# Reading a Small Binder on an IPT/TIG Domain

## The starting design and how it sits

The target is an IPT/TIG domain-containing protein from Gordonia; the sequence shown may be one domain of it. The binder is a single chain of 71 residues.

Target sequence: MHTSFTPARRAATAVLATGIALGGLVAVDSAADAAPRPTVSVSKTSNLNPNGEWLTVSGKGFSGKNFGIYVGLAQDNKYGPTKQNSFGETKWLKPNEIRGGKFTTRIKVKAVSGKINCKVNRCSIRTLSAHGVPDRTQDTKTPVSFRAF

Starting binder sequence: MNLERFEEIYPGFEEFMMKFAKENNYKSTEKEYFNAGKEFFKKTGIKATDEEVKMMLVHFFMMKGPKVLDQ

Structure prediction before any mutation:
Amino acid sequence: MHTSFTPARRAATAVLATGIALGGLVAVDSAADAAPRPTVSVSKTSNLNPNGEWLTVSGKGFSGKNFGIYVGLAQDNKYGPTKQNSFGETKWLKPNEIRGGKFTTRIKVKAVSGKINCKVNRCSIRTLSAHGVPDRTQDTKTPVSFRAF
Amino acid sequence: MNLERFEEIYPGFEEFMMKFAKENNYKSTEKEYFNAGKEFFKKTGIKATDEEVKMMLVHFFMMKGPKVLDQ
């Protein structure tokens, strides 16, 4: 038997809830919410040429760590970080191409490519850690749409 | 495997895998591609774990998937 009442467990829980972890967690959460997140700008996101369009993709706040990132066109309802069939045109940016957390690159996208079909499905420009590295902090999504053929 | 070693090995891996894909008329399954990837490391004498072969294959499909994956 513990030396105190079962209510003491609830009081200890309440002390934990009122105190140290939640106060620190709230402060950490506020700082984490203010911390930079990776963001992406895509030169054109609607009325894209379905037979091919060059897009300029720029990023800020990227880590430049591990194997760098992929930047590519993916079909939203198939997407997964290791679901290679969910991607069309995809480019690999190495760590040394992400300088000061920034990159600028060009990719050519098509409405139908590989196993994706952006004519009848929602598609997005995605960034994610390369090579199946489980770091999800580099994930971004920018919806795009193509005009009719 | 680190980035430097990956960059040393991957070009040969890609060439081998593209030859495999072409010889099979781009109709190979993902399992068949994995087995081909293991054969690359066997033939070259380069040691690689199954997980390292999978890493190479993830990259291969991300870069060449539109051409080499048959669905």

No laboratory binding measurement stands behind this text: the structures are computed, and so is every effect described.

How does the starting design sit in its model? Two of its helices carry most of the interface. On helix 1, the binder's Leu3 and Phe6 lie against target Phe67 and Trp92, with Leu3 also meeting Pro95 and Phe6 meeting His131. Beside them, binder Glu7 forms a salt bridge with target Lys94. On helix 3, Met55, Val58 and His59 gather around target His131, and His59 hydrogen-bonds to both His131 and Tyr70. Further along, Phe61 touches Gln84, Met62 covers Tyr70, Gln84 and Phe87, and Met63 covers Tyr70, Thr90 and Trp92. In the loop that follows, Pro66 rests on Gly88 and Gly114, while Asp70 pairs with Lys115.

This design is the first incumbent. Each trial compares a mutation with the incumbent of the moment, which changes only when a mutation is predicted to be better.

## Helix 3 and the loop beyond it

Trial 1. Met63 sits on helix 3 of the binder. What does p.Met63Ile do there?

Result: the mutation is predicted to be neutral, and the incumbent stays. Met63 contacts target Tyr70, Thr90 and Trp92; Ile63 keeps Tyr70 and Trp92 and exchanges Thr90 for Lys91. Both side chains are nonpolar and fairly large, which probably explains why either serves.

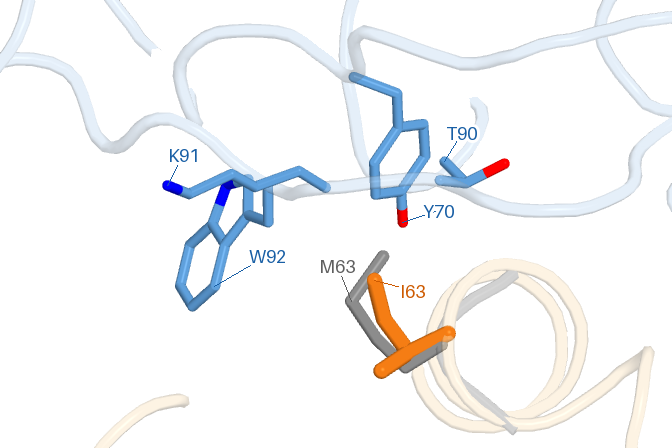
Close-up of p.Met63Ile, with the old side chain in gray, the new one in orange, and target residues Tyr70, Thr90, Lys91 and Trp92 in blue. These views use one predicted model apiece and draw its polar contacts as dashes; the description keeps to bonds found in a majority of the models.

Trial 2. Leu69 lies in the loop near the binder's C-terminus. Does p.Leu69Ile matter?

Result: no real change is predicted, so the incumbent is kept. Leu69 only grazes target Asn85 and Lys115, whereas Ile69 rests on Gly114 and Lys115. The fuller contact brings no predicted gain, perhaps because the two side chains are so alike in size and polarity.

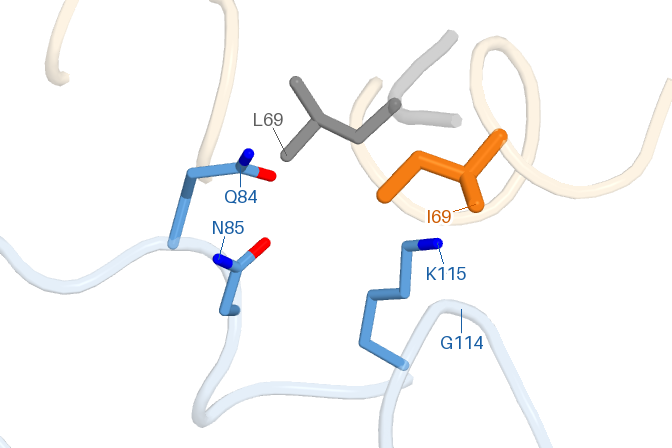
Close-up of p.Leu69Ile, with target residues Gln84, Asn85, Gly114 and Lys115 drawn.

Trial 3. Met55 is near the start of the helix 3 contact surface. How does the model respond to p.Met55Tyr?

Result: the mutation is expected to hurt, and the incumbent remains. Tyr55 keeps the contacts of Met55 with target Phe67 and His131 and even adds Val133. Elsewhere, though, binder Leu3 loses its contact with Phe67. The bulkier tyrosine may crowd its surroundings, an inference that the added contact alone would not suggest.

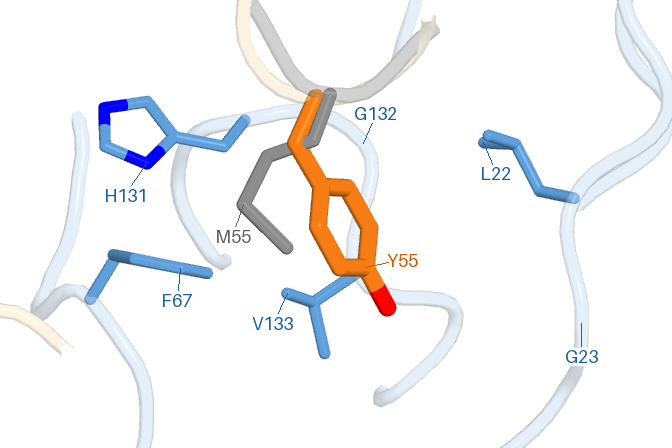
Close-up of p.Met55Tyr, the old binder laid onto the new pose, with target residues including Phe67, His131 and Val133 drawn.

## The helix 1 face and the helix 3 residue near His131

Trial 4. Glu7 sits on helix 1, facing a lysine of the target. What follows from p.Glu7Lys?

Result: computed binding goes down, and the incumbent holds its place. Glu7 lies against target Lys94 and forms a salt bridge with it; Lys7 makes only slight contact with the same residue. Two positive charges now face each other, a likely reason for the loss.

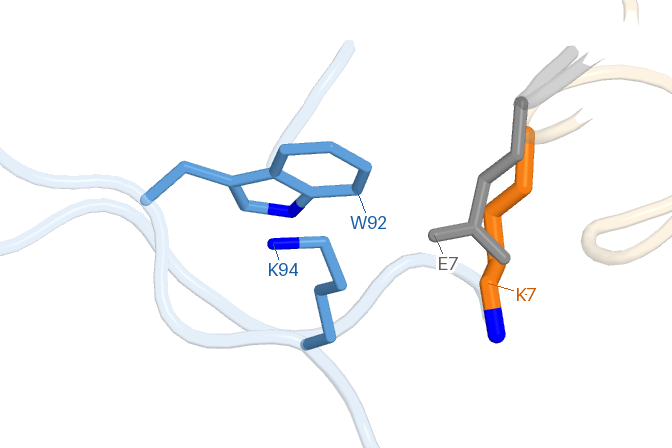
Close-up of p.Glu7Lys, with target residues Trp92 and Lys94 drawn.

Trial 5. Val58 is on helix 3. Is a hydroxyl welcome there, as in p.Val58Thr?

Result: the prediction is neutral, leaving the incumbent unchanged. Val58 and Thr58 both rest on target His131. Threonine is close to valine in size, so the contact probably survives for that reason, and the added polarity shows no clear benefit or cost.

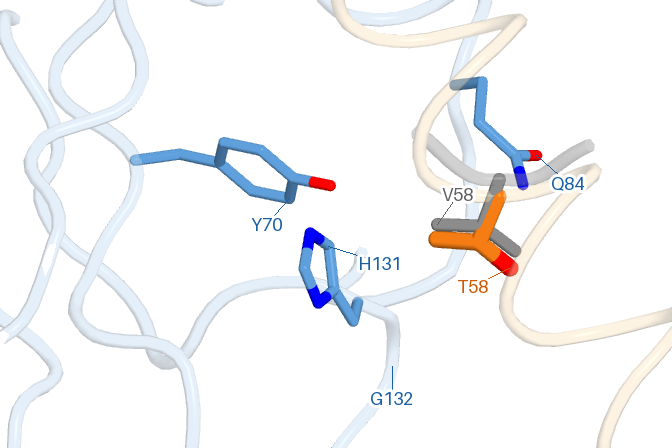
Close-up of p.Val58Thr, with target residues Tyr70, Gln84, His131 and Gly132 drawn.

Trial 6. Phe6 belongs to helix 1. Can a branched aliphatic side chain replace its ring, as in p.Phe6Ile?

Result: the modelled interface deteriorates, and the incumbent is retained. Phe6 reaches target Phe67, Trp92 and His131, while Ile6 keeps only Phe67. The likely cost is the nonpolar cover lost from Trp92 and His131 together.

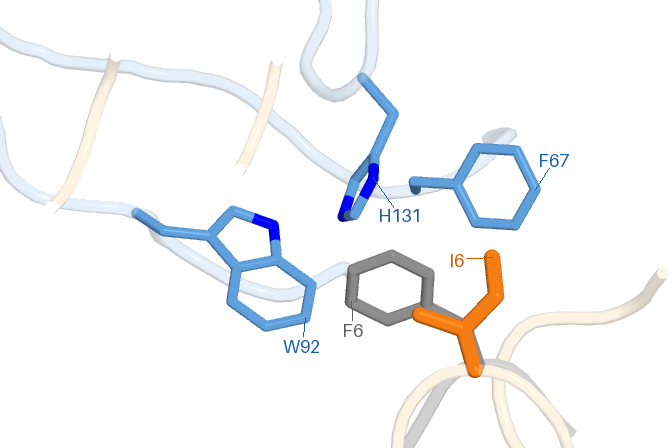
Close-up of p.Phe6Ile, with target residues Phe67, Trp92 and His131 drawn.

Trial 7. Back to Glu7 on helix 1: does p.Glu7Arg, with its longer side chain, behave differently from lysine?

Result: a predicted loss again, so the incumbent stands. Arg7 does remain packed against target Lys94, unlike Lys7, but the salt bridge made by Glu7 is gone. Contact without opposite charge seems not to be enough here.

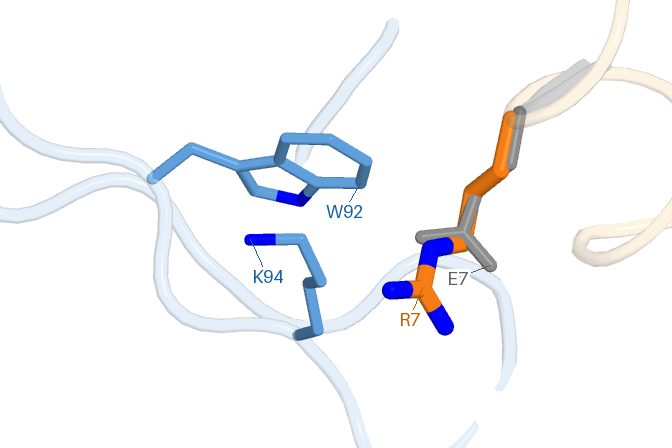
Close-up of p.Glu7Arg, with target residues Trp92 and Lys94 drawn.

## Across the two helices

Trial 8. Phe61 is on helix 3, toward its later part. What does p.Phe61Leu change?

Result: the mutation is predicted to be beneficial, and the design carrying Leu61 becomes the incumbent. Yet the listed contact is the same before and after: Phe61 and Leu61 each lie against target Gln84. The contacts therefore do not explain the gain.

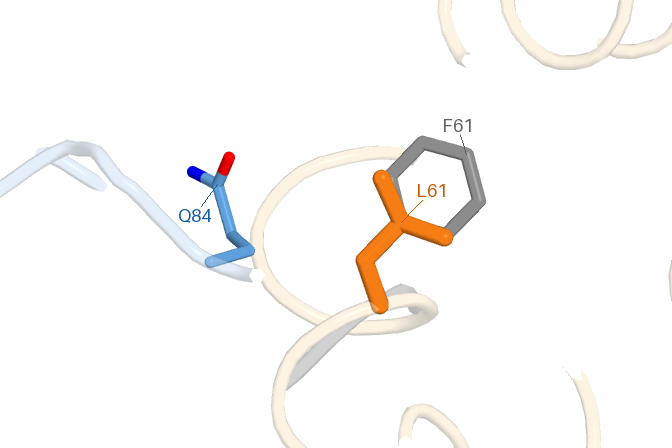
Close-up of p.Phe61Leu, with target residue Gln84 drawn.

Trial 9. Met62 is the next residue on helix 3. Would p.Met62Leu suit it as well?

Result: this one is expected to hurt, and the incumbent with Leu61 continues. Met62 touches target Tyr70, Gln84, Phe87 and Thr90; Leu62 holds on to Tyr70 and Phe87 only. Binder Leu69 also loses its contact with Asn85. Leucine is shorter than methionine, which may account for the reduced reach.

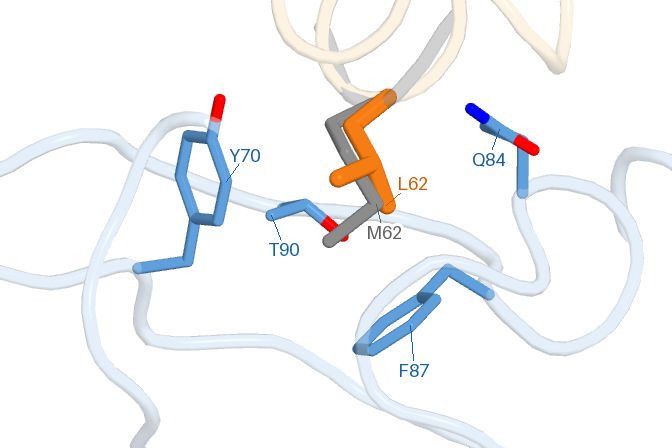
Close-up of p.Met62Leu, with target residues Tyr70, Gln84, Phe87 and Thr90 drawn.

Trial 10. Phe6 on helix 1 returns. What if the replacement is a proline, p.Phe6Pro?

Result: a large predicted loss, and the incumbent is untouched. Pro6 keeps Phe67 but gives up target Trp92 and His131, and binder Leu3 loses Phe67, Trp92 and Pro95. New contacts appear: Glu30 hydrogen-bonds to Gln84, the backbone of Met55 hydrogen-bonds to His131, and Val58 meets Thr82. They evidently do not compensate. Proline fits poorly within helices, so a disturbed helix 1 is a plausible cause.

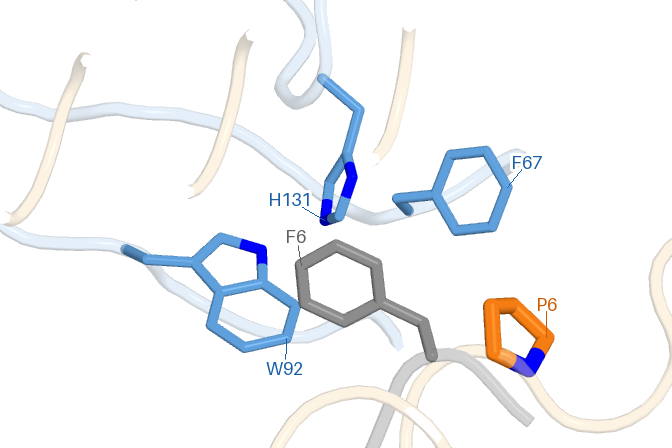
Close-up of p.Phe6Pro, with target residues Phe67, Trp92 and His131 drawn.

Trial 11. Met63 on helix 3 tolerates isoleucine in the model. Does it tolerate p.Met63Ala?

Result: computed binding goes down sharply, and the incumbent stays. Met63 covers target Tyr70, Thr90, Lys91 and Trp92; Ala63 has no lasting contact with the target. Nearby, binder His59 loses its packing on Tyr70 and its hydrogen bond to His131, and Pro66 loses Gly88. Alanine is probably too small to fill the space.

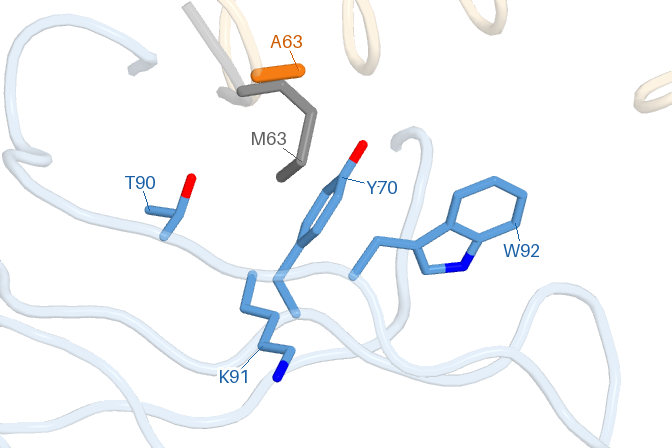
Close-up of p.Met63Ala, with target residues Tyr70, Thr90, Lys91 and Trp92 drawn.

Trial 12. Val58 on helix 3 accepts a side chain of equal size. What about a larger one, p.Val58Leu?

Result: the modelled interface improves, and the incumbent now carries Leu58 as well as Leu61. Val58 lies against target Gln84 and His131; Leu58 keeps both and adds Thr82. Binder Glu30 gains a hydrogen bond to Gln84, while Met55 loses Phe67. The extra nonpolar bulk at position 58 is a reasonable explanation.

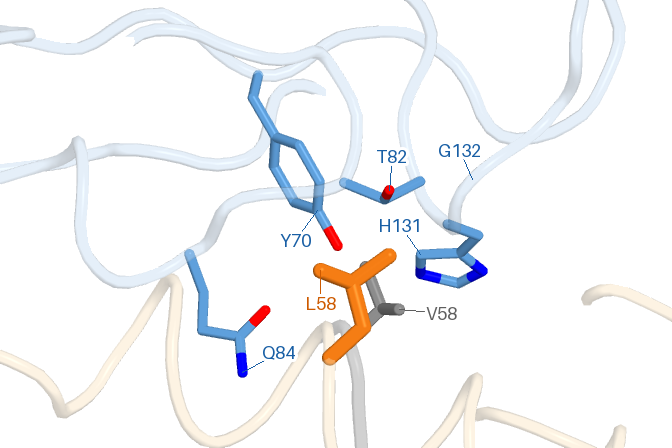
Close-up of p.Val58Leu, with target residues including Thr82, Gln84 and His131 drawn.

## The loop after helix 3 and the Phe67–His131 patch

Trial 13. Pro66 sits in the loop just after helix 3. What does p.Pro66Ile bring?

Result: a predicted gain, so Ile66 joins Leu58 and Leu61 in the incumbent. Its own contacts grow thinner: Pro66 rests on target Gly88 and Glu89, but Ile66 only brushes Asn85 and Lys115. Elsewhere, binder Phe6 and Met55 gain contact with Phe67, and Lys67 with Lys115. Against that, Glu30 loses its hydrogen bond to Gln84, Leu69 its contact with Lys115, and Asp70 its hydrogen bond to the backbone of Gly114. This mixed balance does not settle why the mutation helps.

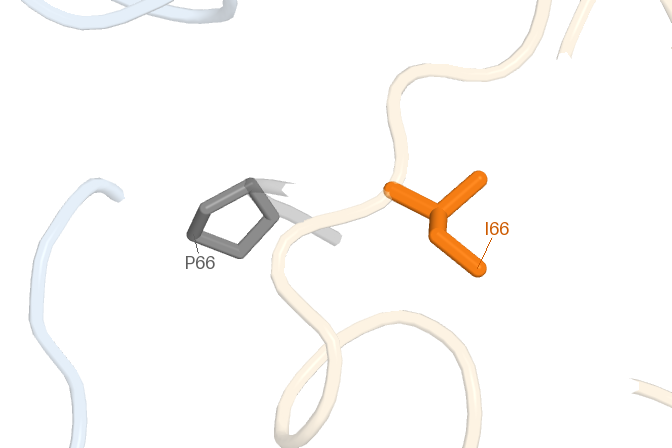
Close-up of p.Pro66Ile, the old binder laid onto the new pose, with no target residue close enough to be drawn.

Trial 14. Gly65 comes just before that position. Does the loop accept p.Gly65Pro?

Result: the mutation is predicted to be neutral, and the incumbent is kept. Gly65 and Pro65 alike have only a marginal contact with target Lys115. The backbones of binder Leu61 and Lys64 gain hydrogen bonds to Lys115, while Lys67 loses its packing there. These shifts may roughly cancel.

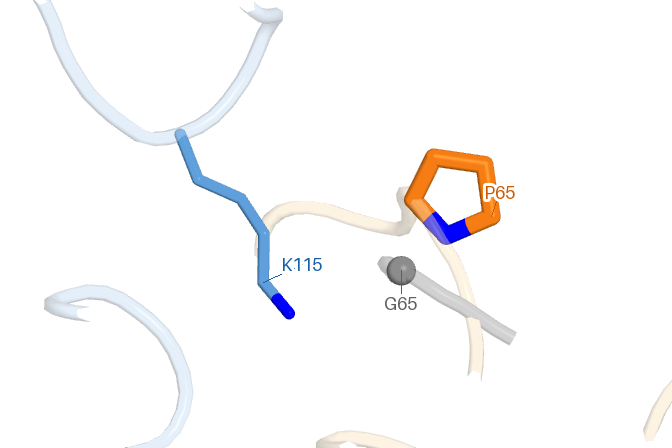
Close-up of p.Gly65Pro, with target residue Lys115 drawn.

Trial 15. At Phe6 on helix 1, is p.Phe6Leu any different from isoleucine?

Result: little change is expected, and the incumbent remains. Phe6 touches target Phe67, Trp92 and His131; Leu6 gives up Trp92 but retains the other two. Keeping nonpolar contact with His131, which Ile6 loses, may be what separates the two, although they are tested on different incumbents.

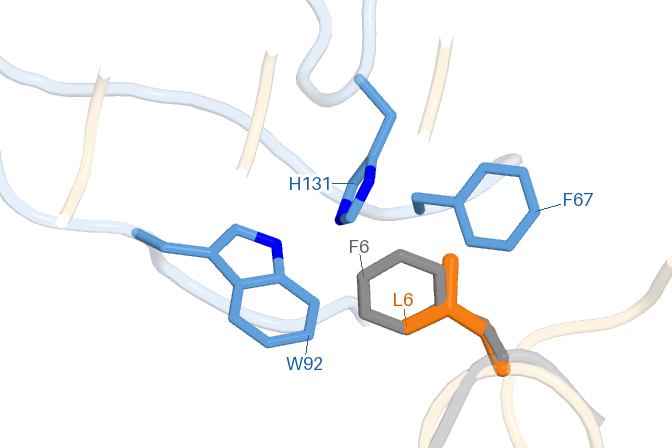
Close-up of p.Phe6Leu, with target residues Phe67, Trp92 and His131 drawn.

Trial 16. Met55 on helix 3 is again the question: can a polar ring work, as in p.Met55His?

Result: the effect is predicted to be neutral, so the incumbent does not change. Met55 packs against target Phe67 and His131. His55 loses Phe67 but touches His131 and Gly132, and its side chain hydrogen-bonds to the backbone of His131. That polar contact may offset the lost nonpolar one.

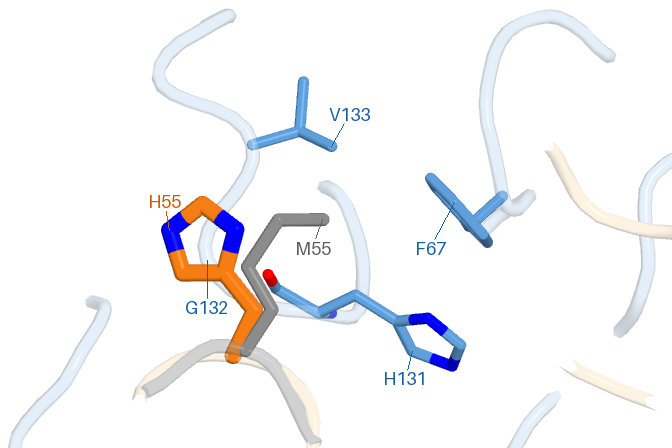
Close-up of p.Met55His, with target residues Phe67, His131, Gly132 and Val133 drawn.

## The final design and what this target wants

The overall best is the incumbent from trial 13, carrying p.Phe61Leu, p.Val58Leu and p.Pro66Ile. It is predicted to be far better than the starting design, with a confidently modelled interface.

Final binder sequence: MNLERFEEIYPGFEEFMMKFAKENNYKSTEKEYFNAGKEFFKKTGIKATDEEVKMMLLHFLMMKGIKVLDQ

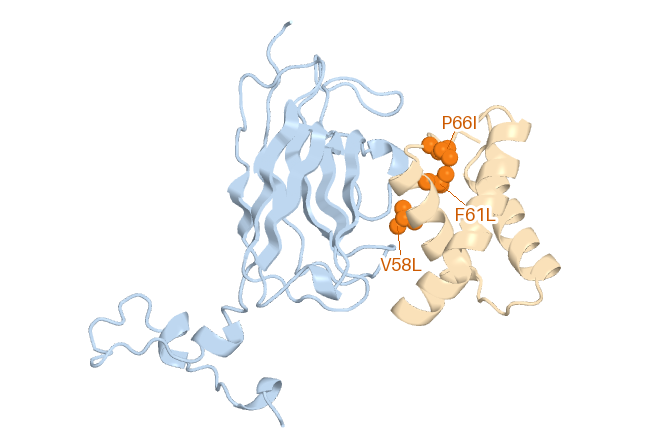
The whole final complex, with the target in pale blue, the binder in pale orange, and the side chains that differ from the start as orange spheres.

What do the predictions favor? On helix 1, they favor a large nonpolar side chain at position 6, facing target Phe67, Trp92 and His131. Phenylalanine and leucine rank alike, isoleucine is worse, and proline is much worse. Position 7 favors glutamate opposite Lys94; both positively charged replacements are expected to hurt.

On helix 3, position 63 needs nonpolar bulk against Tyr70 and Trp92: methionine or isoleucine serves, alanine does not. Position 62 favors methionine over leucine. Position 58 gains from leucine near Thr82 and His131, while threonine merely equals valine. Position 55 accepts methionine or histidine but not tyrosine, so added contacts alone are no guarantee. Leucine is preferred to phenylalanine at position 61, for reasons the contacts leave open.

In the loop, isoleucine is favored over proline at position 66, again without a clear contact explanation. Positions 65 and 69 tolerate the single replacements tried. Leu3 and His59 make substantial modelled contacts but are never mutated, so keeping them is a cautious choice rather than a tested rule.